# A nanobody against CutA

The target is the divalent-cation tolerance protein CutA from Roseobacteraceae.

Target sequence: MTQPPPMGAVGAAKTRGVSARHNLPVDLNTGVTDHPVMHIIDIWVNCPSIDTADAITDALLDQQLIACANRYAPIQSAYVWDGGIQREQEHPLLLKTRADLAQQVEDAVRALHPYDVPPIIRIEATANADYLAWVHAVTRSM

Starting nanobody, numbered sequentially along the chain: DVQLQESGGGLVQAGGSLRLSCAASGSISSLDVIGWWRQAPGKEREFVARITKSGSILLADSVKGRFTISIDSAENTLALQMNRLKPEDTAVYYCFAKLSGLYWGQGTQVTVSS

Computed backbone of the complex, before any changes:
């Protein structure tokens, strides 16, 4: 038997990241004003090969941990490792997901990435409302 | 293609130990990554531990200090030694490997009773 059990069902997720905001009274000595709504998170991962980037993409989409992945053209990277400057070709991978899934994405990337110390960079972003709604609809519930 | 077969699952009391094995059809030393994921009832699959080709080990925070992952090159098997087991460790444990793609075993059930 070679098939794994289902990782999860694809279904419509209700978009509910936006809480009611609490506005303070109008005065010039305000304390806590807003409670942030959830943001989209861009997660950048440099991969040593197309195979690694595709494996990460497939696993994370299958687990509904990301809404999409963009694999960019190869780049030339320069970095310090083992006391010297290294120069290698790498394959950048951009992963788009909800902020509350960012840690689970990082954990899954670390599990699959062959580097000892993979680069996993989070960038907070906002997006048009219909795109954000779609991101919430295609990613797993918390 | 890499074929993976888990063994060693079973029922164990909380605080006990269990050792899982994973046999691979090809040389384990040629794989980019080999390791373990688990899936508890009603939950999503989660990472447990893995070894890279260079021998770098990563363990999930929830199992650090309790689980040990190792490769037996002579037997061409991956092992997961699970100590101080908790009811929360109850899951189906899957061996996985990364080469050109991802490969999964069929899973072995581990049940930790209180």
């Amino acid at each position: 038997m070679t098939q794994p059990p289902p990782m999860g069902a694809v279904g419509a997720a209700k978009t509910r990241g936006v809480s009611a905001r609490h506005n303070l009274p109008v005065d010039l000595n305000t304390g806590v004003t807003d409670h942030p709504v959830m943001h989209i998170i861009d997660i950048w991962v440099n991969c040593p090969s197309i195979d690694t980037a595709d494996a990460i993409t497939d696993a994370l989409l299958d687990q509904q941990l990301i809404a999409c992945a963009n694999r960019y053209a190869p780049i030339q990277s320069a970095y310090v490792w083992d006391g010297g400057i290294q120069r290698e070709q790498e394959h950048p991978l951009l992963l788009k997901t909800r902020a509350d899934l960012a840690q689970q994405v990082e954990d899954a990337v670390r599990a699959l990435h062959p580097y000892d110390v993979p680069p996993i960079i989070r960038i907070e972003a906002t997006a048009n409302a219909d795109y954000l709604a779609w991101v919430h609809a295609v990613t797993r519930s918390m | 293609d890499v074929q993976l077969q888990e063994s060693g699952g079973g029922l164990v009391q909380a605080g006990g130990s269990l050792r899982l094995s994973c046999a691979a059809s090809g040389s384990i030393s040629s794989l980019d990554v080999i390791g373990w994921w688990r899936q508890a009832p009603g939950k999503e699959r989660e990472f447990v531990a893995r070894i890279t080709k260079s021998g770098s080990i990563l363990l999930a925070d929830s199992v650090k200090g309790r689980f040990t992952i190792s490769i037996d090159s002579a037997e061409n098997t991956l092992a997961l030694q699970m100590n101080r087991l908790k009811p929360e460790d109850t899951a189906v444990y899957y061996c996985f490997a990364k080469l050109s793609g991802l490969y999964w075993g069929q899973g072995t059930q581990v049940t930790v009773s209180s």

Nothing here has been tested at the bench: all structures and effects on binding are computed predictions.

## Contacts with the target's helices

The first step mutates the nanobody's leucine 58 to serine, which is predicted to be deleterious. Leu58, in CDR2, lies against the target's Arg110, and without it the complex cannot be modelled reliably. Serine is probably too small and polar to cover arginine's long hydrocarbon stem. The starting sequence remains the working design.

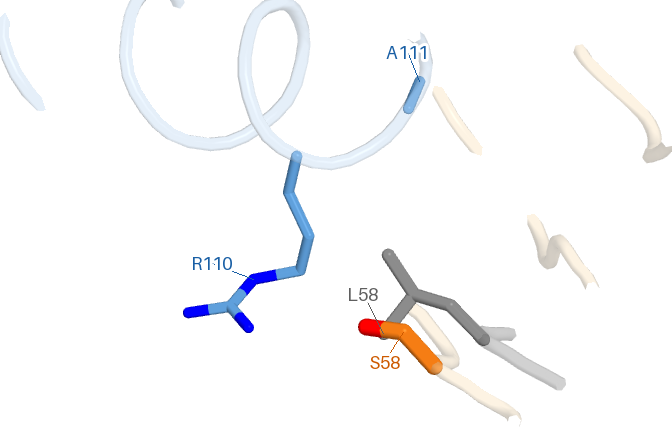
Leucine 58 to serine near target Arg110 and Ala111, with the old side chain gray, the new one orange and target residues blue. In every panel, a dashed line is a polar contact in that particular model; the discussion ignores those that don't recur across predictions.

Changing lysine 98 to arginine in CDR3 is predicted to destabilize the complex. Lys98 hydrogen-bonds to the target's Thr52 and rests against it and Ala55, whereas the variant's position on the target is uncertain. The charge is conserved, so arginine's broader tip may be the difficulty. Lysine stays.

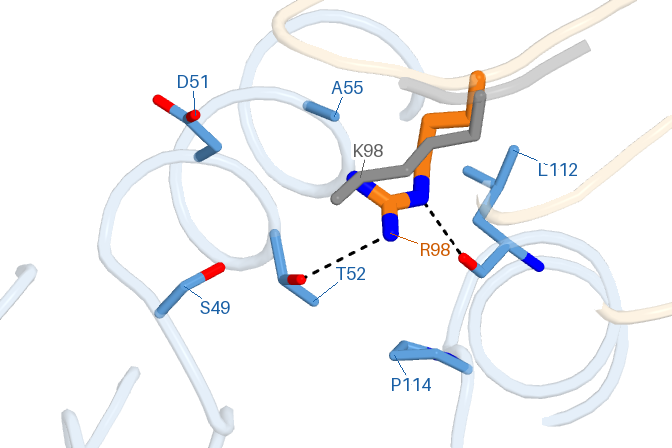
Lysine 98 to arginine among target Thr52, Ala55 and Leu112.

Next come serine 54 to alanine and phenylalanine 96 to leucine, together predicted to be neutral. In CDR2, Ala54 cannot make serine's hydrogen bond to target Asp116; in CDR3, the smaller Leu96 only grazes target Leu112. The nanobody's framework residue Trp37 trades contact with Ala108 for Leu112, perhaps compensating. Neither mutation is kept.

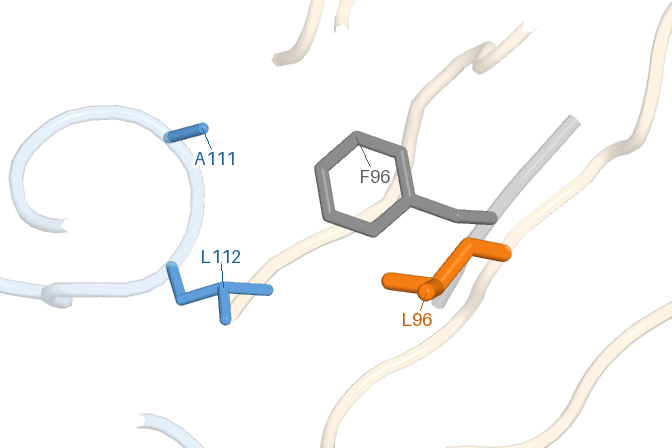
Phenylalanine 96 to leucine beside target Ala111 and Leu112.

With serine 56 to leucine and leucine 102 to glutamine, the modelled interface deteriorates. Ser56 in CDR2 had hydrogen-bonded to target Asp116, and Leu102 in CDR3 had covered target Ala55, Ala59 and Leu112. No dependable arrangement emerges. Either polarity mismatch could be responsible, and both mutations are dropped.

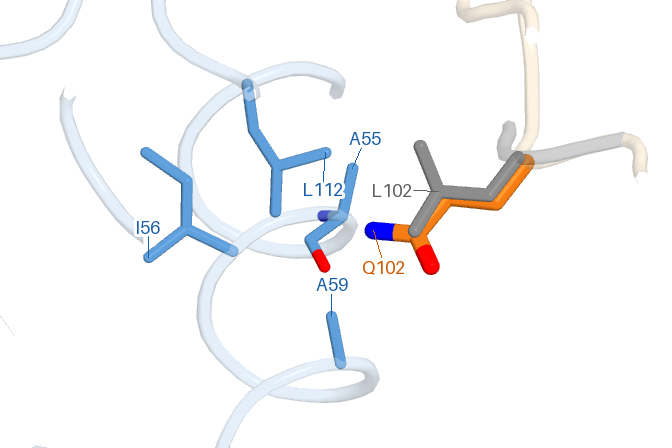
Leucine 102 to glutamine, laid onto the earlier pose, near target Ala55, Ala59 and Leu112.

Pairing arginine 50 to proline with leucine 102 to isoleucine is expected to give a weaker binder, and it is set aside. Arg50, in CDR2, had touched target Ala111 and hydrogen-bonded to the Arg110 backbone. The variant cannot be placed confidently. Proline may distort the strand, or isoleucine's branching may fit the hydrophobic patch poorly.

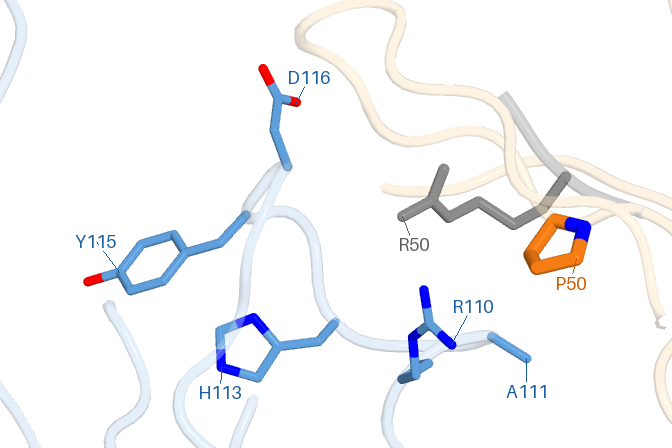
Arginine 50 to proline, laid onto the earlier pose, near target Arg110 and Ala111.

## The Pro114–Asp116 loop and its surroundings

Mutating serine 56 to asparagine is predicted to be beneficial. Asn56 still lies against target Asp116 but lacks serine's hydrogen bond, while the nanobody's Asp32 replaces its Thr52 in contacting target Pro114. These shifts do not clearly explain the gain. Asn56 enters the working design.

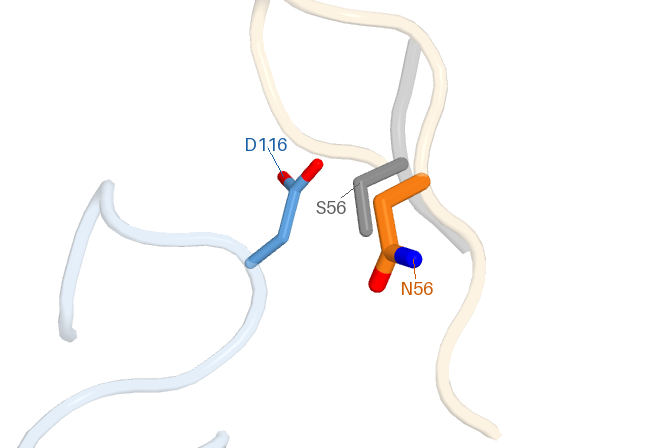
Serine 56 to asparagine beside target Asp116.

Leucine 58 to proline is predicted to be strongly deleterious and is discarded. Leucine's contact with target Arg110 gives way to an unreliable model. Like serine, proline lacks leucine's reach, and it may also strain the backbone.

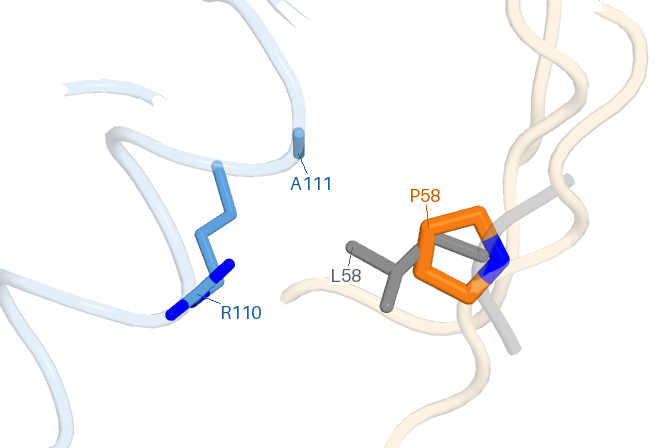
Leucine 58 to proline near target Arg110 and Ala111.

When the nanobody's threonine 52 goes to histidine and lysine 98 to serine, the modelled interface deteriorates sharply. In the working design, this CDR2 threonine hydrogen-bonds to target Asp116, and Lys98 to the target's own Thr52. The variant finds no convincing fit, possibly through crowding at 52, a gap at 98, or both. It is not retained.

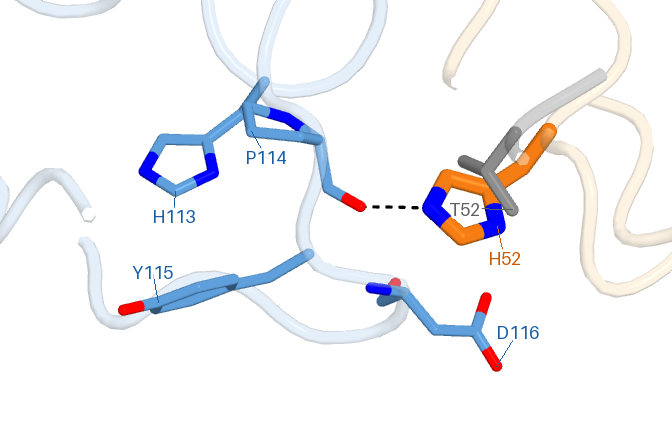
Threonine 52 to histidine near target Pro114, Tyr115 and Asp116.

Serine 54 to histidine is predicted to destabilize the complex, so serine remains. The hydrogen bond to target Asp116 disappears, and the ring only brushes that residue and Pro114. Since alanine lost the same bond in a neutral pair, histidine's bulk may matter too.

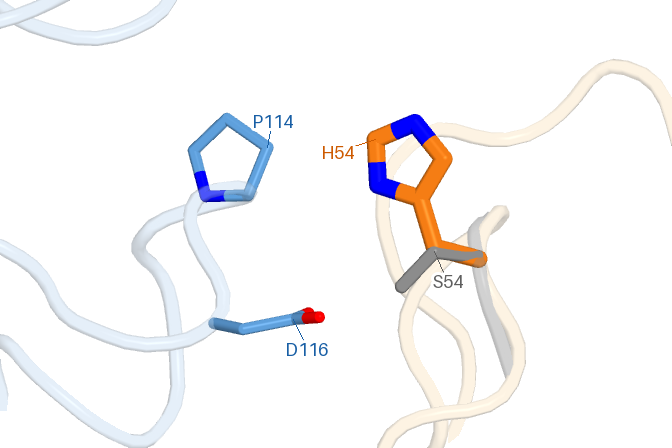
Serine 54 to histidine near target Pro114 and Asp116, with the old binder laid onto the new pose.

The step combining valine 33 to proline with leucine 99 to isoleucine is expected to yield a much weaker binder. Val33 in CDR1 only skims target Ala111 through Pro114, and Leu99 in CDR3 scarcely reaches target Asp51. Such light contacts hardly explain why the variant has no trustworthy placement; altered loop shape might. Both original residues stay.

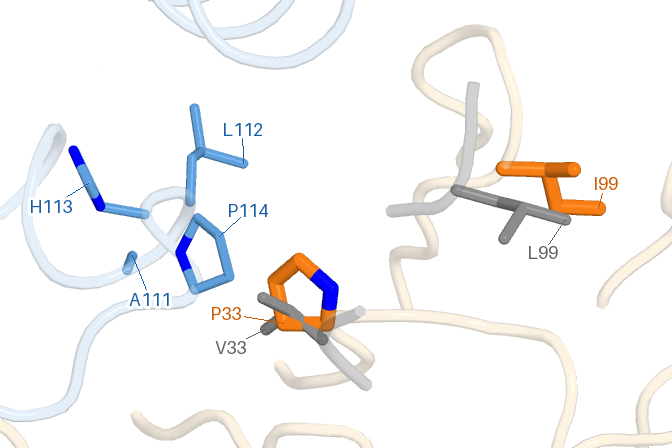
Valine 33 to proline and leucine 99 to isoleucine, with target Ala111 through Pro114.

With the nanobody's threonine 52 changed to asparagine and serine 100 to lysine, the modelled interface improves. Asn52 keeps the hydrogen bond to target Asp116 and adds another to the Pro114 backbone, as its amide is well suited to do. In CDR3, Lys100 settles against target Asp51, which serine hardly reached, bringing opposite charges together. Meanwhile the nanobody's Trp37 leaves Gln63, and its Arg50 loses the bond to Arg110. Either mutation could account for the gain, and both are carried forward.

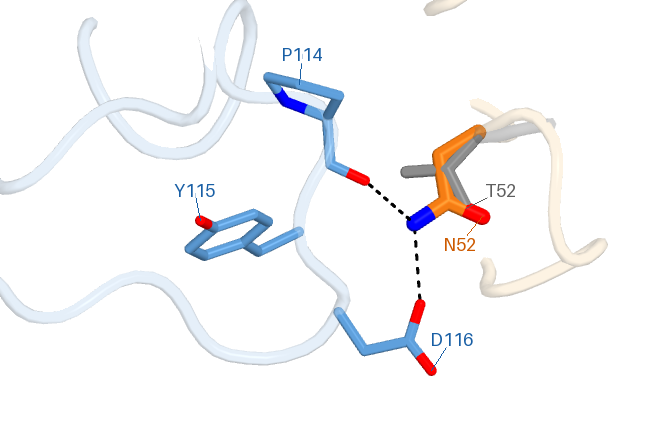
Threonine 52 to asparagine near target Pro114 and Asp116, with the old binder laid onto the new pose.

## Around Ala55, Leu112 and the adjoining loop

Lysine 98 to methionine is predicted to stabilize the complex. The hydrogen bond to target Thr52 is lost, but Met98 nestles against target Ala55 and Leu112. The nanobody's Trp37 regains Gln63 and Ala108, while its Leu102 leaves Ala55. A flexible, uncharged chain appears to suit this nonpolar surface better than lysine or arginine. Met98 joins the working design.

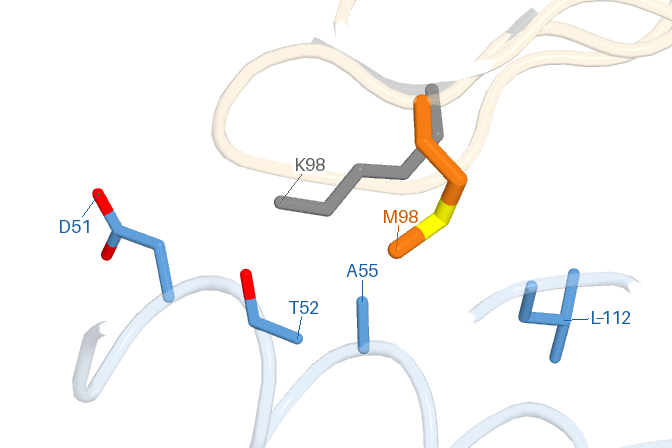
Lysine 98 to methionine among target Thr52, Ala55 and Leu112.

Replacing leucine 102 with phenylalanine is expected to make a weaker binder. Leucine sits against target Leu112, whereas the ring lies against target Asp58 and Ala59. Exchanging a hydrophobic partner for a partly charged surface may be costly, and leucine is retained.

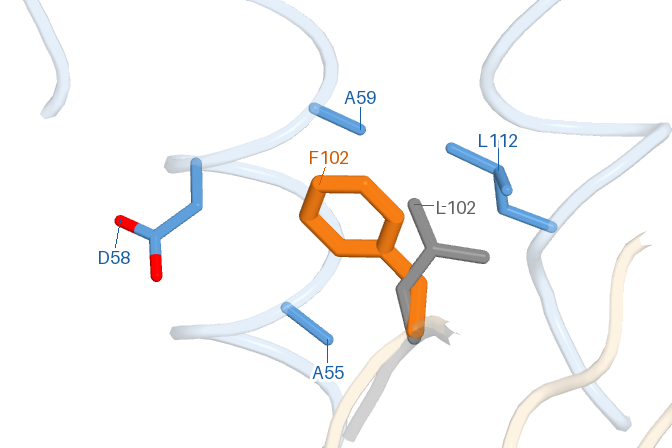
Leucine 102 to phenylalanine near target Asp58, Ala59 and Leu112.

Asparagine 52 to histidine is predicted to be deleterious. His52 hydrogen-bonds to the target backbone at Pro114 and Asp116 and leans on Tyr115 and Asp116. The nanobody's Lys100 gains backbone hydrogen bonds with target Thr52, and its Trp37 reaches Leu112, though its Val33 leaves Pro114. The contacts do not readily explain the decline, a reminder that more need not be better. Asn52 stays.

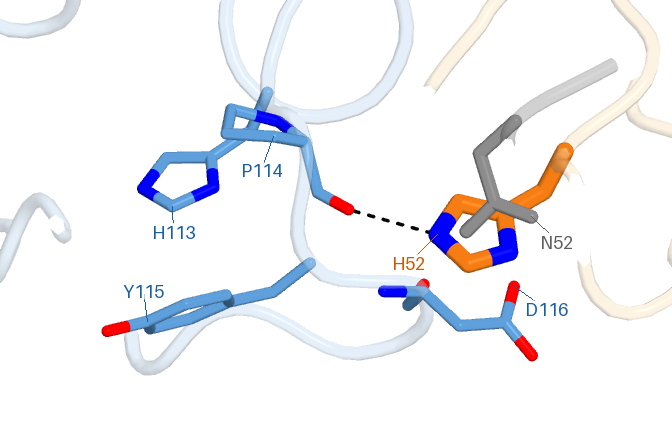
Asparagine 52 to histidine beside target Pro114, Tyr115 and Asp116.

Glycine 101 to arginine, together with leucine 102 to phenylalanine, is predicted to destabilize the complex and is not adopted. Like glycine, Arg101 in CDR3 makes only glancing contact with target Ala55. Phe102 now spans target Ala55, Ile56, Ala59 and Leu112, but the nanobody's Met98 loses Leu112 as its Trp37 gains it. Both phenylalanine variants fare worse despite different contacts, suggesting that the ring is too bulky here.

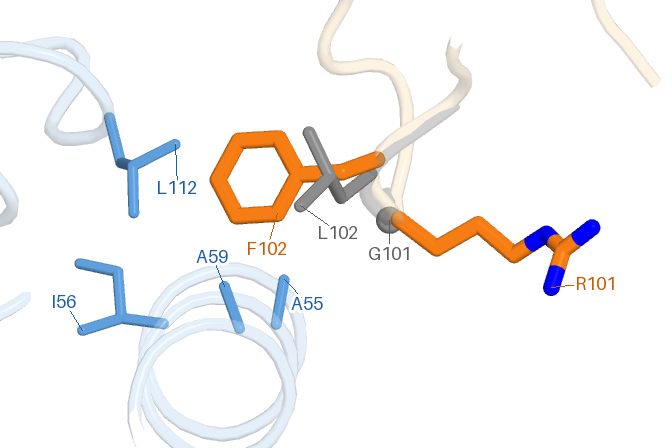
Leucine 102 to phenylalanine and glycine 101 to arginine near target Ala55, Ile56, Ala59 and Leu112.

## The interface as a whole

The best design carries Asn52, Asn56, Met98 and Lys100. It is expected to be a much stronger binder than the starting nanobody, with moderate confidence in the modelled interface.

Final sequence: DVQLQESGGGLVQAGGSLRLSCAASGSISSLDVIGWWRQAPGKEREFVARINKSGNILLADSVKGRFTISIDSAENTLALQMNRLKPEDTAVYYCFAMLKGLYWGQGTQVTVSS

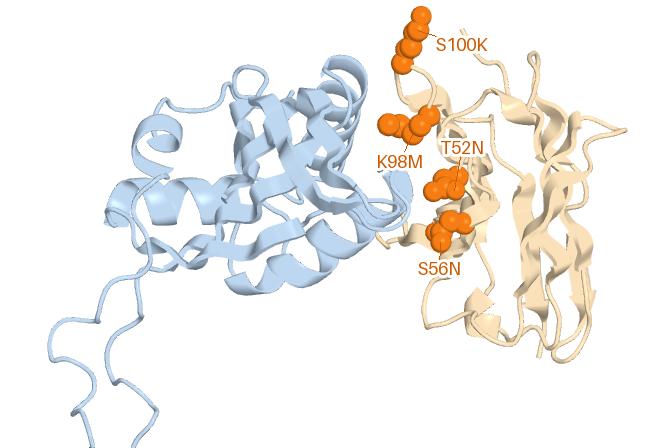
The final complex, with the target pale blue, the nanobody pale orange and mutated side chains as orange spheres.

On the target's helices, the predictions favor nonpolar side chains of moderate size: Met98 against Ala55 and Leu112, Leu102 against Leu112, and Leu58 along Arg110. The nanobody's aromatic Trp37, Phe47 and Phe96 complete the cover of Ala111 and Leu112, though Phe96 may be replaceable.

At the target's Pro114–Asp116 loop, they favor compact polar residues, namely Asn52, Ser54 and Asn56, with the nanobody's Asp32 and Val33 resting on Pro114. Opposite charges meet where Lys100 lies against target Asp51 and framework Glu44 forms a salt bridge with target Arg140, although neither pairing is tested alone.

The predictions argue against histidine at nanobody positions 52 and 54, positive charge at 98, phenylalanine at 102, and serine or proline at 58. Proline at 33 or 50 is also suspect, but appears only alongside other mutations.